# Mutating a minibinder against a bacterial DUF1292 protein

The starting design was a 64-residue minibinder that laid its strands against a bacterial DUF1292 domain-containing protein. Every structure and outcome here was computed; none was measured in an experiment.

Target sequence: MNSMRFRAKYVSASENGDYYQVTFENTDPAGDAADMDGPDSPYLLIQRQFEDPDGGRCYVETHDEGYIGHFRLRSIEFSPSRLLLEIARDRNNRIEVIFDIGQSEFEEVERVIDIISGRSSPDDGHAL

Starting binder: GKYIRYIYRNFKGNTLKLEIEESDDYYLRIYIRKKKNGLRAVIFTYDKDGEEIDIEVIEIKILQ

In silico complex, binder last:
Amino acid sequence: MNSMRFRAKYVSASENGDYYQVTFENTDPAGDAADMDGPDSPYLLIQRQFEDPDGGRCYVETHDEGYIGHFRLRSIEFSPSRLLLEIARDRNNRIEVIFDIGQSEFEEVERVIDIISGRSSPDDGHAL
Amino acid sequence: GKYIRYIYRNFKGNTLKLEIEESDDYYLRIYIRKKKNGLRAVIFTYDKDGEEIDIEVIEIKILQ
């Protein structure tokens, strides 16, 4: 079973309309174009959108083209130091990312990961 | 006809999603990520039933 493992300097989450995204990367996401990723810099981007029906699949993009596609996420485990992701396919399906983020950053990103993974709803922050 | 519709812009990392109708028979979905000296485009082709039939990854250099 092949897997991918790398360290990320920057962990961030974003949302825009019906789109939710988390990114694990090694170029400062707040930087200008001159500070963007080099050709081989490791990264993982996971995006989920609720605008169009897609069977619960997420867009997954990494530096390794073999891991790019639209996949259901079989599992996603996230802590302040580690992400373990399994995408719903038979081979090359595990991605591990190592980092070190504070509790505030962890909670901000965890909220978006919970929406991406289907553990939380994107439409209502108010419990009824 | 062909048109471009912006569906999503990620201000961090500048990920842009485009949807382009190529013909009555298929359409494209393109994810664009800014890189230091260019762009990476991931291009998905869908048939009219919404089935993904192709994926292509292109590195585009921006001349300085």

At one side of the interface, binder I7 and K17 rested on target Y19, and binder Y8 on target N16. Binder Y31 and F44 covered target Y59 and H70, while binder V42 and I55 lay against target I68. Binder R33 formed a salt bridge with target E25, and binder R40 hydrogen-bonded to target Y43 and the backbone of T62 and H63.

Each mutant was made from, and compared with, the best design so far, called the reference. All mutations were in the binder.

## 1. I55K

I55K, in strand 5, left the prediction about level, so the starting design remained the reference. The isoleucine had packed on target I68, whereas the lysine hydrogen-bonded to the backbone of target E65 and I68. Polar contacts may have compensated for the lost hydrophobic one.

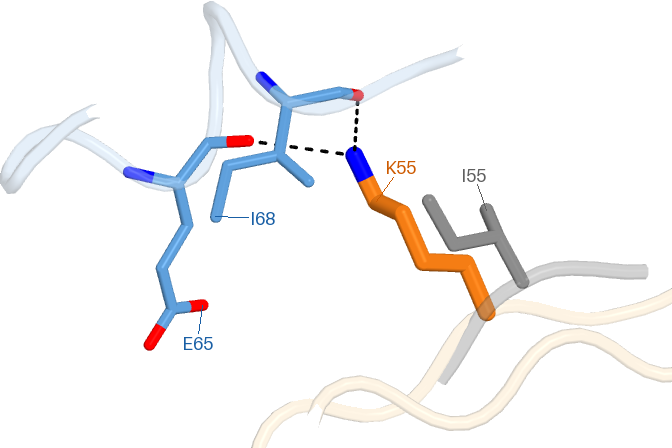
I55K beside target E65 and I68, with the old side chain in gray, the new one in orange and target residues in blue. Here and below, any dashes link polar atoms that lie close in one sampled model; the description keeps to bonds found in a majority of the models.

## 2. F44S

With F44S, in strand 4, the modelled interaction got weaker, and the mutation was dropped. The phenylalanine had covered target Y59, G69 and H70; serine only grazed Y59. Binder V42 and Y46 picked up packing nearby, but apparently could not replace a broad ring lying over aromatic neighbours and a glycine, which leaves its backbone exposed.

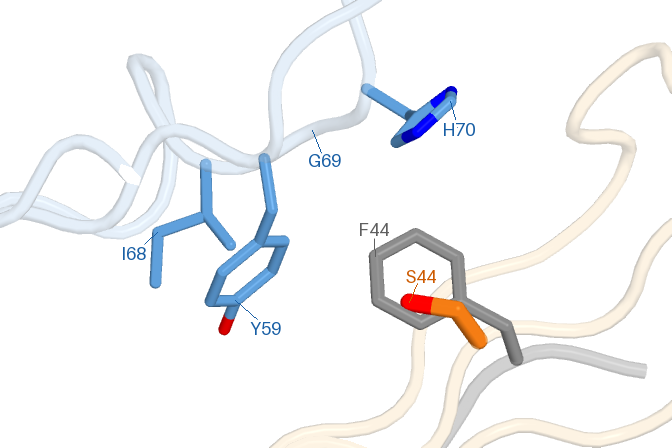
F44S with target Y59, I68, G69 and H70.

## 3. I7V

Shortening a strand 1 side chain with I7V made no real difference to the prediction, and the reference stood. Isoleucine had packed on target Y19, while valine, a carbon smaller, made no lasting contact. That packing seemed to contribute little.

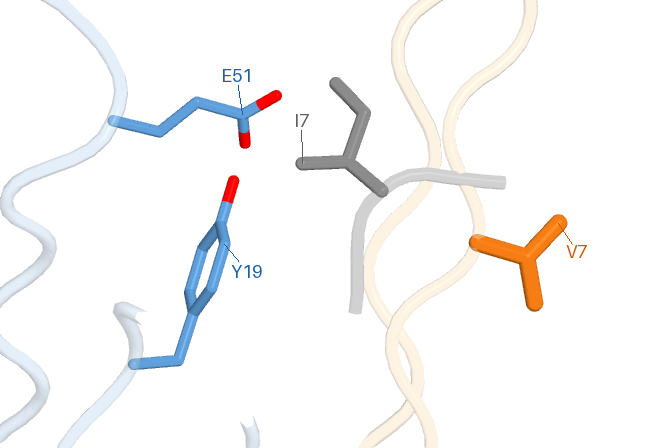
I7V with target Y19 and E51.

## 4. F11K and N37D

The mutant carrying the loop mutations F11K and N37D came out ahead in the prediction and became the reference. Binder F11 had brushed target N16, and the lysine brushed target S14 instead. Binder N37 had no steady partner, and the aspartate only just reached target P39.

Such faint contacts hardly explained the gain. Elsewhere, binder R5 gained a salt bridge with target E51, and binder T15 a hydrogen bond to target Q21, suggesting a better fit along the first strands. Neither mutation was tried alone, so neither could claim the credit.

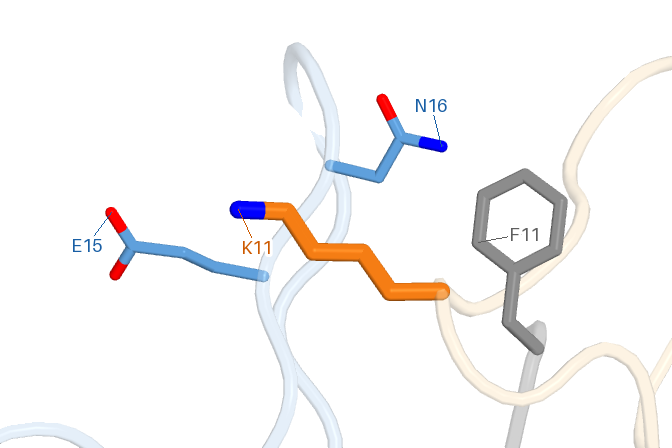
F11K with target E15 and N16.

## 5. Y8H

Y8H, in strand 1, was expected to hurt binding and was not kept. In the reference, the tyrosine hydrogen-bonded to target S14 and packed on target N16, Y19 and Q21. Histidine retained only the Y19 contact, and other bonds disappeared, including that from binder T15 to target Q21. The smaller ring probably could not span a patch that tyrosine served with both its face and its hydroxyl.

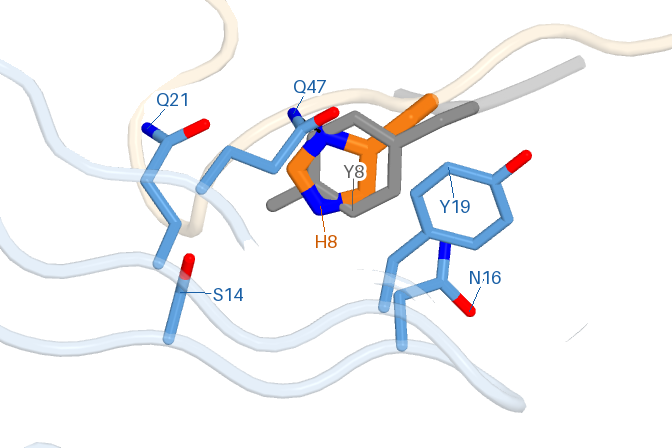
Y8H among target S14, N16, Y19, Q21 and Q47.

## 6. K36I and F44I

Combining K36I, in a loop, with F44I put the mutant far behind in the prediction, and both were discarded. Position 36 traded packing on target M36 for packing and a backbone hydrogen bond with target D37. Isoleucine at 44 reached target Y59 but no longer G69 or H70. The binder also shifted, losing the contacts of its Y8 with target S14 and Y19. Removing the ring was a plausible cause, given F44S, but the share due to K36I was unknown.

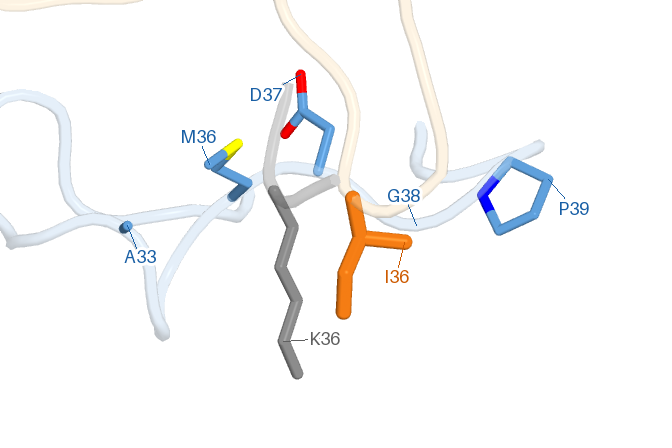
K36I near target M36, D37 and P39.

## 7. K17R

The modelled interaction got weaker with K17R, in strand 2, so the lysine stayed. It had lightly touched target Y19 and Q47; arginine lightly touched only Q47. Although the charge was conserved, the binder moved, and its R5, I7 and T15 lost contacts with target E51, Y19 and Q21, respectively. The bulkier guanidinium group may have fitted poorly here, though the local contacts alone did not account for the shift.

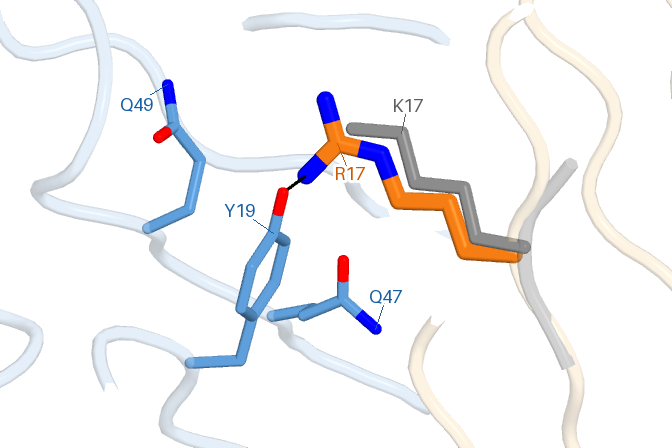
K17R with target Y19, Q47 and Q49.

## 8. Y31V

Y31V, in strand 3, came out roughly even in the prediction and was not adopted. Tyrosine had packed on target Y59 and H70 and hydrogen-bonded to H70. Valine kept only the Y59 contact, while binder T15 gained packing on target Q21 and binder K17 a hydrogen bond to target Q47. Either those gains compensated, or this ring mattered less than its contacts suggested.

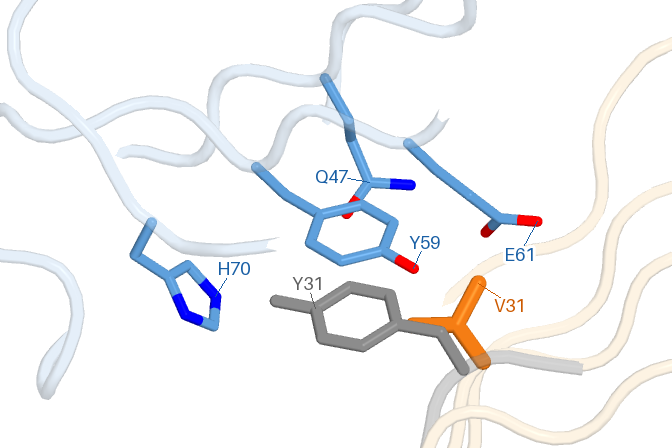
Y31V with target Q47, Y59, E61 and H70.

## 9. K12Y

The loop mutation K12Y was expected to help binding, and this mutant became the reference. Lysine had packed on target P29, and tyrosine extended that contact to target A30. Binder K11 and N14 also gained hydrogen bonds to the backbone of target A13 and P29, respectively. Aromatic rings stack well on proline, so the tyrosine may have steadied the loop and positioned its neighbours.

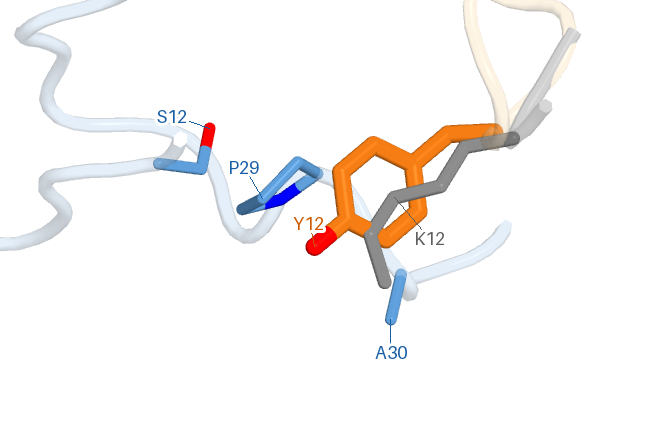
K12Y with target S12, P29 and A30.

## 10. Y31F and K36Y

Together, Y31F and K36Y fell far behind in the prediction, leaving the reference unchanged. Binder Y31 had packed on target Y59 and H70, with a hydrogen bond to H70, and binder K36 had rested on target M36. The mutant had no reliable placement on the target, so its contacts could not be read. The tolerance of Y31V cast suspicion on K36Y, but neither mutation was isolated.

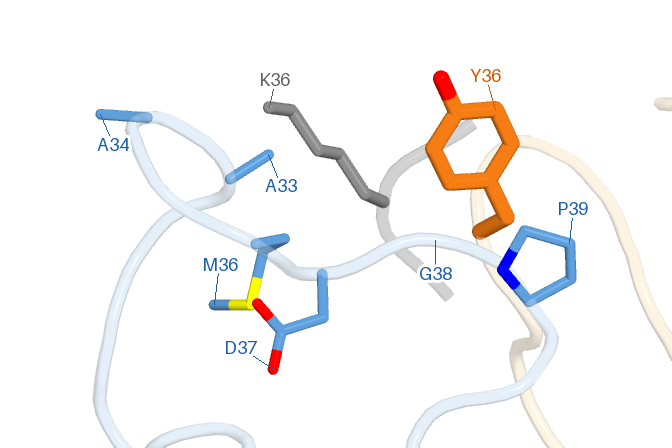
K36Y near target A33, A34, M36 and D37.

## 11. K35M

K35M, in strand 3, was expected neither to help nor to hurt, and it was left out. Lysine had packed on target P39, whereas methionine merely skimmed target Y43; binder K17 also lost its packing on target Y19. Neither the charge at 35 nor its proline contact appeared essential.

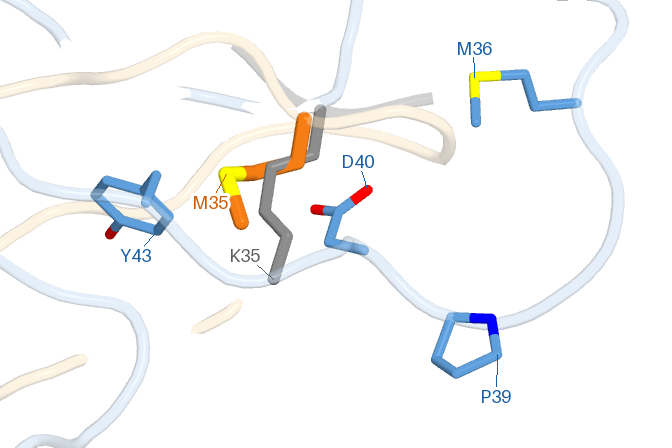
K35M with target M36, P39, D40 and Y43.

## 12. E19K

Reversing a strand 2 charge with E19K left the mutant behind in the prediction, so the glutamate was retained. Neither side chain made steady contact with the target. Binder K17 gained a salt bridge with target D52, but binder K11 lost its hydrogen bonds to target A13 and S14, and binder Y12 came off target A30. The cost seemed to lie in that loop, for reasons the contacts did not reveal.

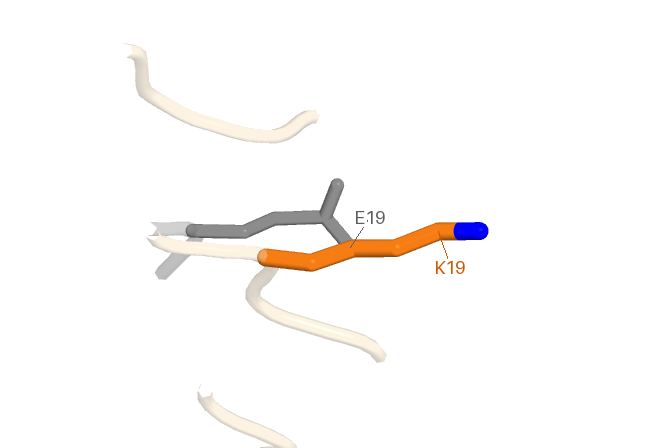
E19K, with the old binder laid onto the new pose and no target residue near enough to draw.

## 13. N14Q and F44L

With N14Q, in a loop, and F44L, the modelled interaction got much weaker, and neither was carried forward. Asparagine had hydrogen-bonded to the backbone of target P29; the longer glutamine found no stable partner. Leucine at 44 kept target Y59 but lost G69 and H70, as isoleucine had. Both sites gave up contacts, so the blame could not be divided.

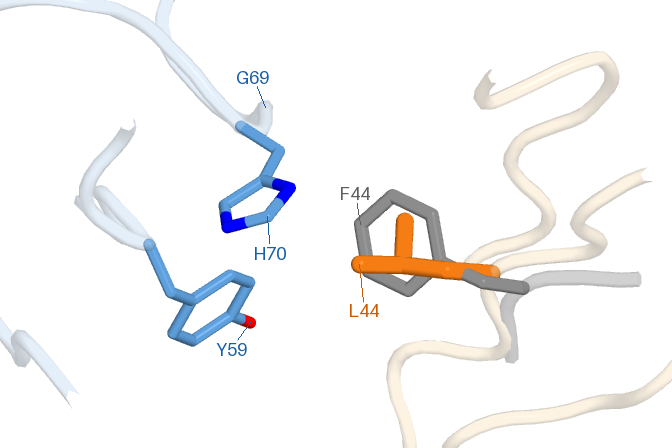
F44L with target Y59, G69 and H70.

## 14. R5M and V57A

The pairing of R5M in strand 1 with V57A in strand 5 was expected to hurt binding greatly, and the reference held. Uncharged methionine lost the arginine's salt bridge with target E51, while alanine still packed on target E65, as valine had. Binder Y8 lost contact with target S14 and Q21, and binder K11 with target A13. Alanine favors strands less than valine does and may have loosened the sheet, but either mutation could have contributed.

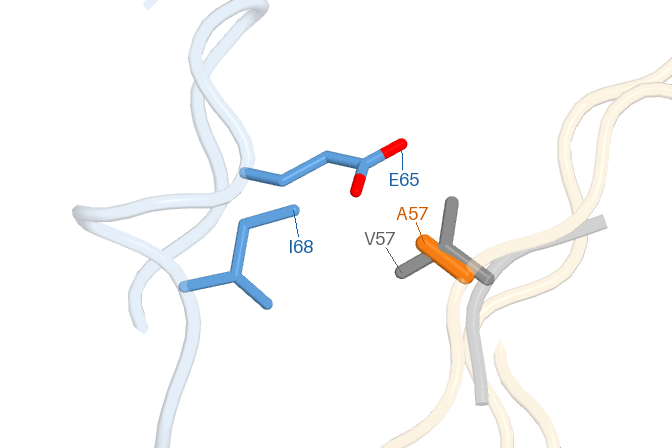
V57A with target E65 and I68.

## 15. R5K

R5K left the modelled interaction essentially unchanged, so the arginine stayed. Lysine kept the positive charge but made no steady contact, giving up the salt bridge with target E51. That bridge therefore looked dispensable, and its loss alone was unlikely to explain the previous mutant.

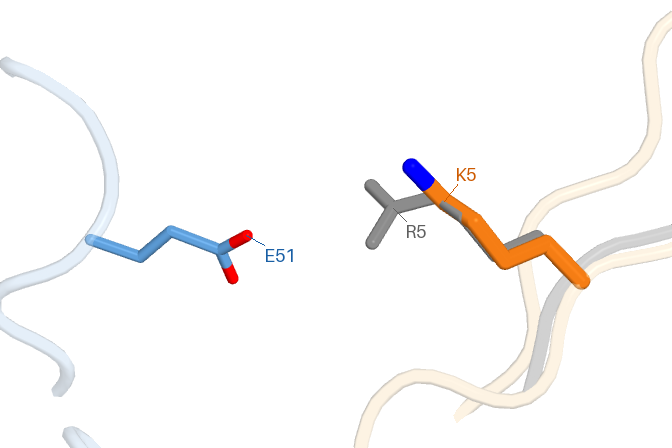
R5K with target E51.

## 16. N14L

N14L came out behind in the prediction and was set aside. Leucine's side chain could not replace the asparagine's hydrogen bond to the backbone of target P29. Binder K11 lost its bonds to target A13 and S14, and binder Y12 its packing on target A30; new salt bridges elsewhere did not make up the difference. Since glutamine had also missed P29, the site probably suited a short polar side chain.

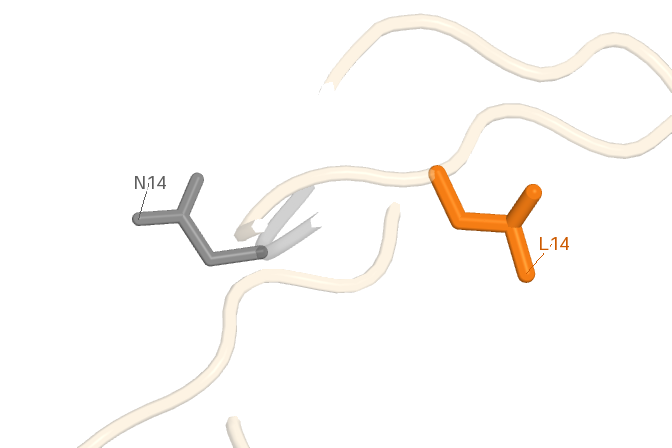
N14L, with the old binder laid onto the new pose and no target residue within drawing range.

## The best design and what the target favors

The best design was the mutant from trial 9, carrying F11K, K12Y and N37D. It came out ahead of the start in the prediction, with a confidently modelled interface.

Final binder: GKYIRYIYRNKYGNTLKLEIEESDDYYLRIYIRKKKDGLRAVIFTYDKDGEEIDIEVIEIKILQ

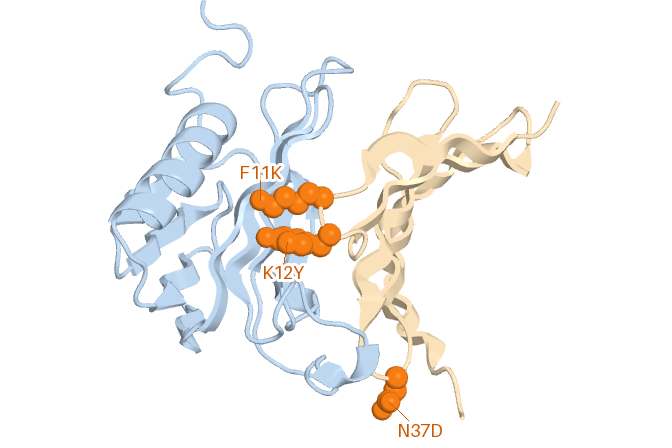
The final complex, with the target in pale blue, the binder in pale orange and side chains that differ from the start as orange spheres.

The predictions favored aromatic side chains at binder positions 44, 8 and 12: phenylalanine over target Y59, G69 and H70, tyrosine across target S14, N16, Y19 and Q21, and tyrosine against target P29 and A30. They also favored asparagine at binder 14, bonded to the target P29 backbone. Binder K11, which arrived together with D37, ended up bonded to target A13 and S14 and salt-bridged to target E108. Binder R33 and R40 kept their polar contacts but were never tested.

Binder positions 5, 7, 31, 35 and 55 each tolerated a substitution, so a visible contact was not always a necessary one. The predictions argued against smaller side chains at binder 8 and 44, leucine at 14, arginine at 17 and lysine at 19. Replacing binder K36 or V57 also looked risky, though those changes were only seen alongside other mutations.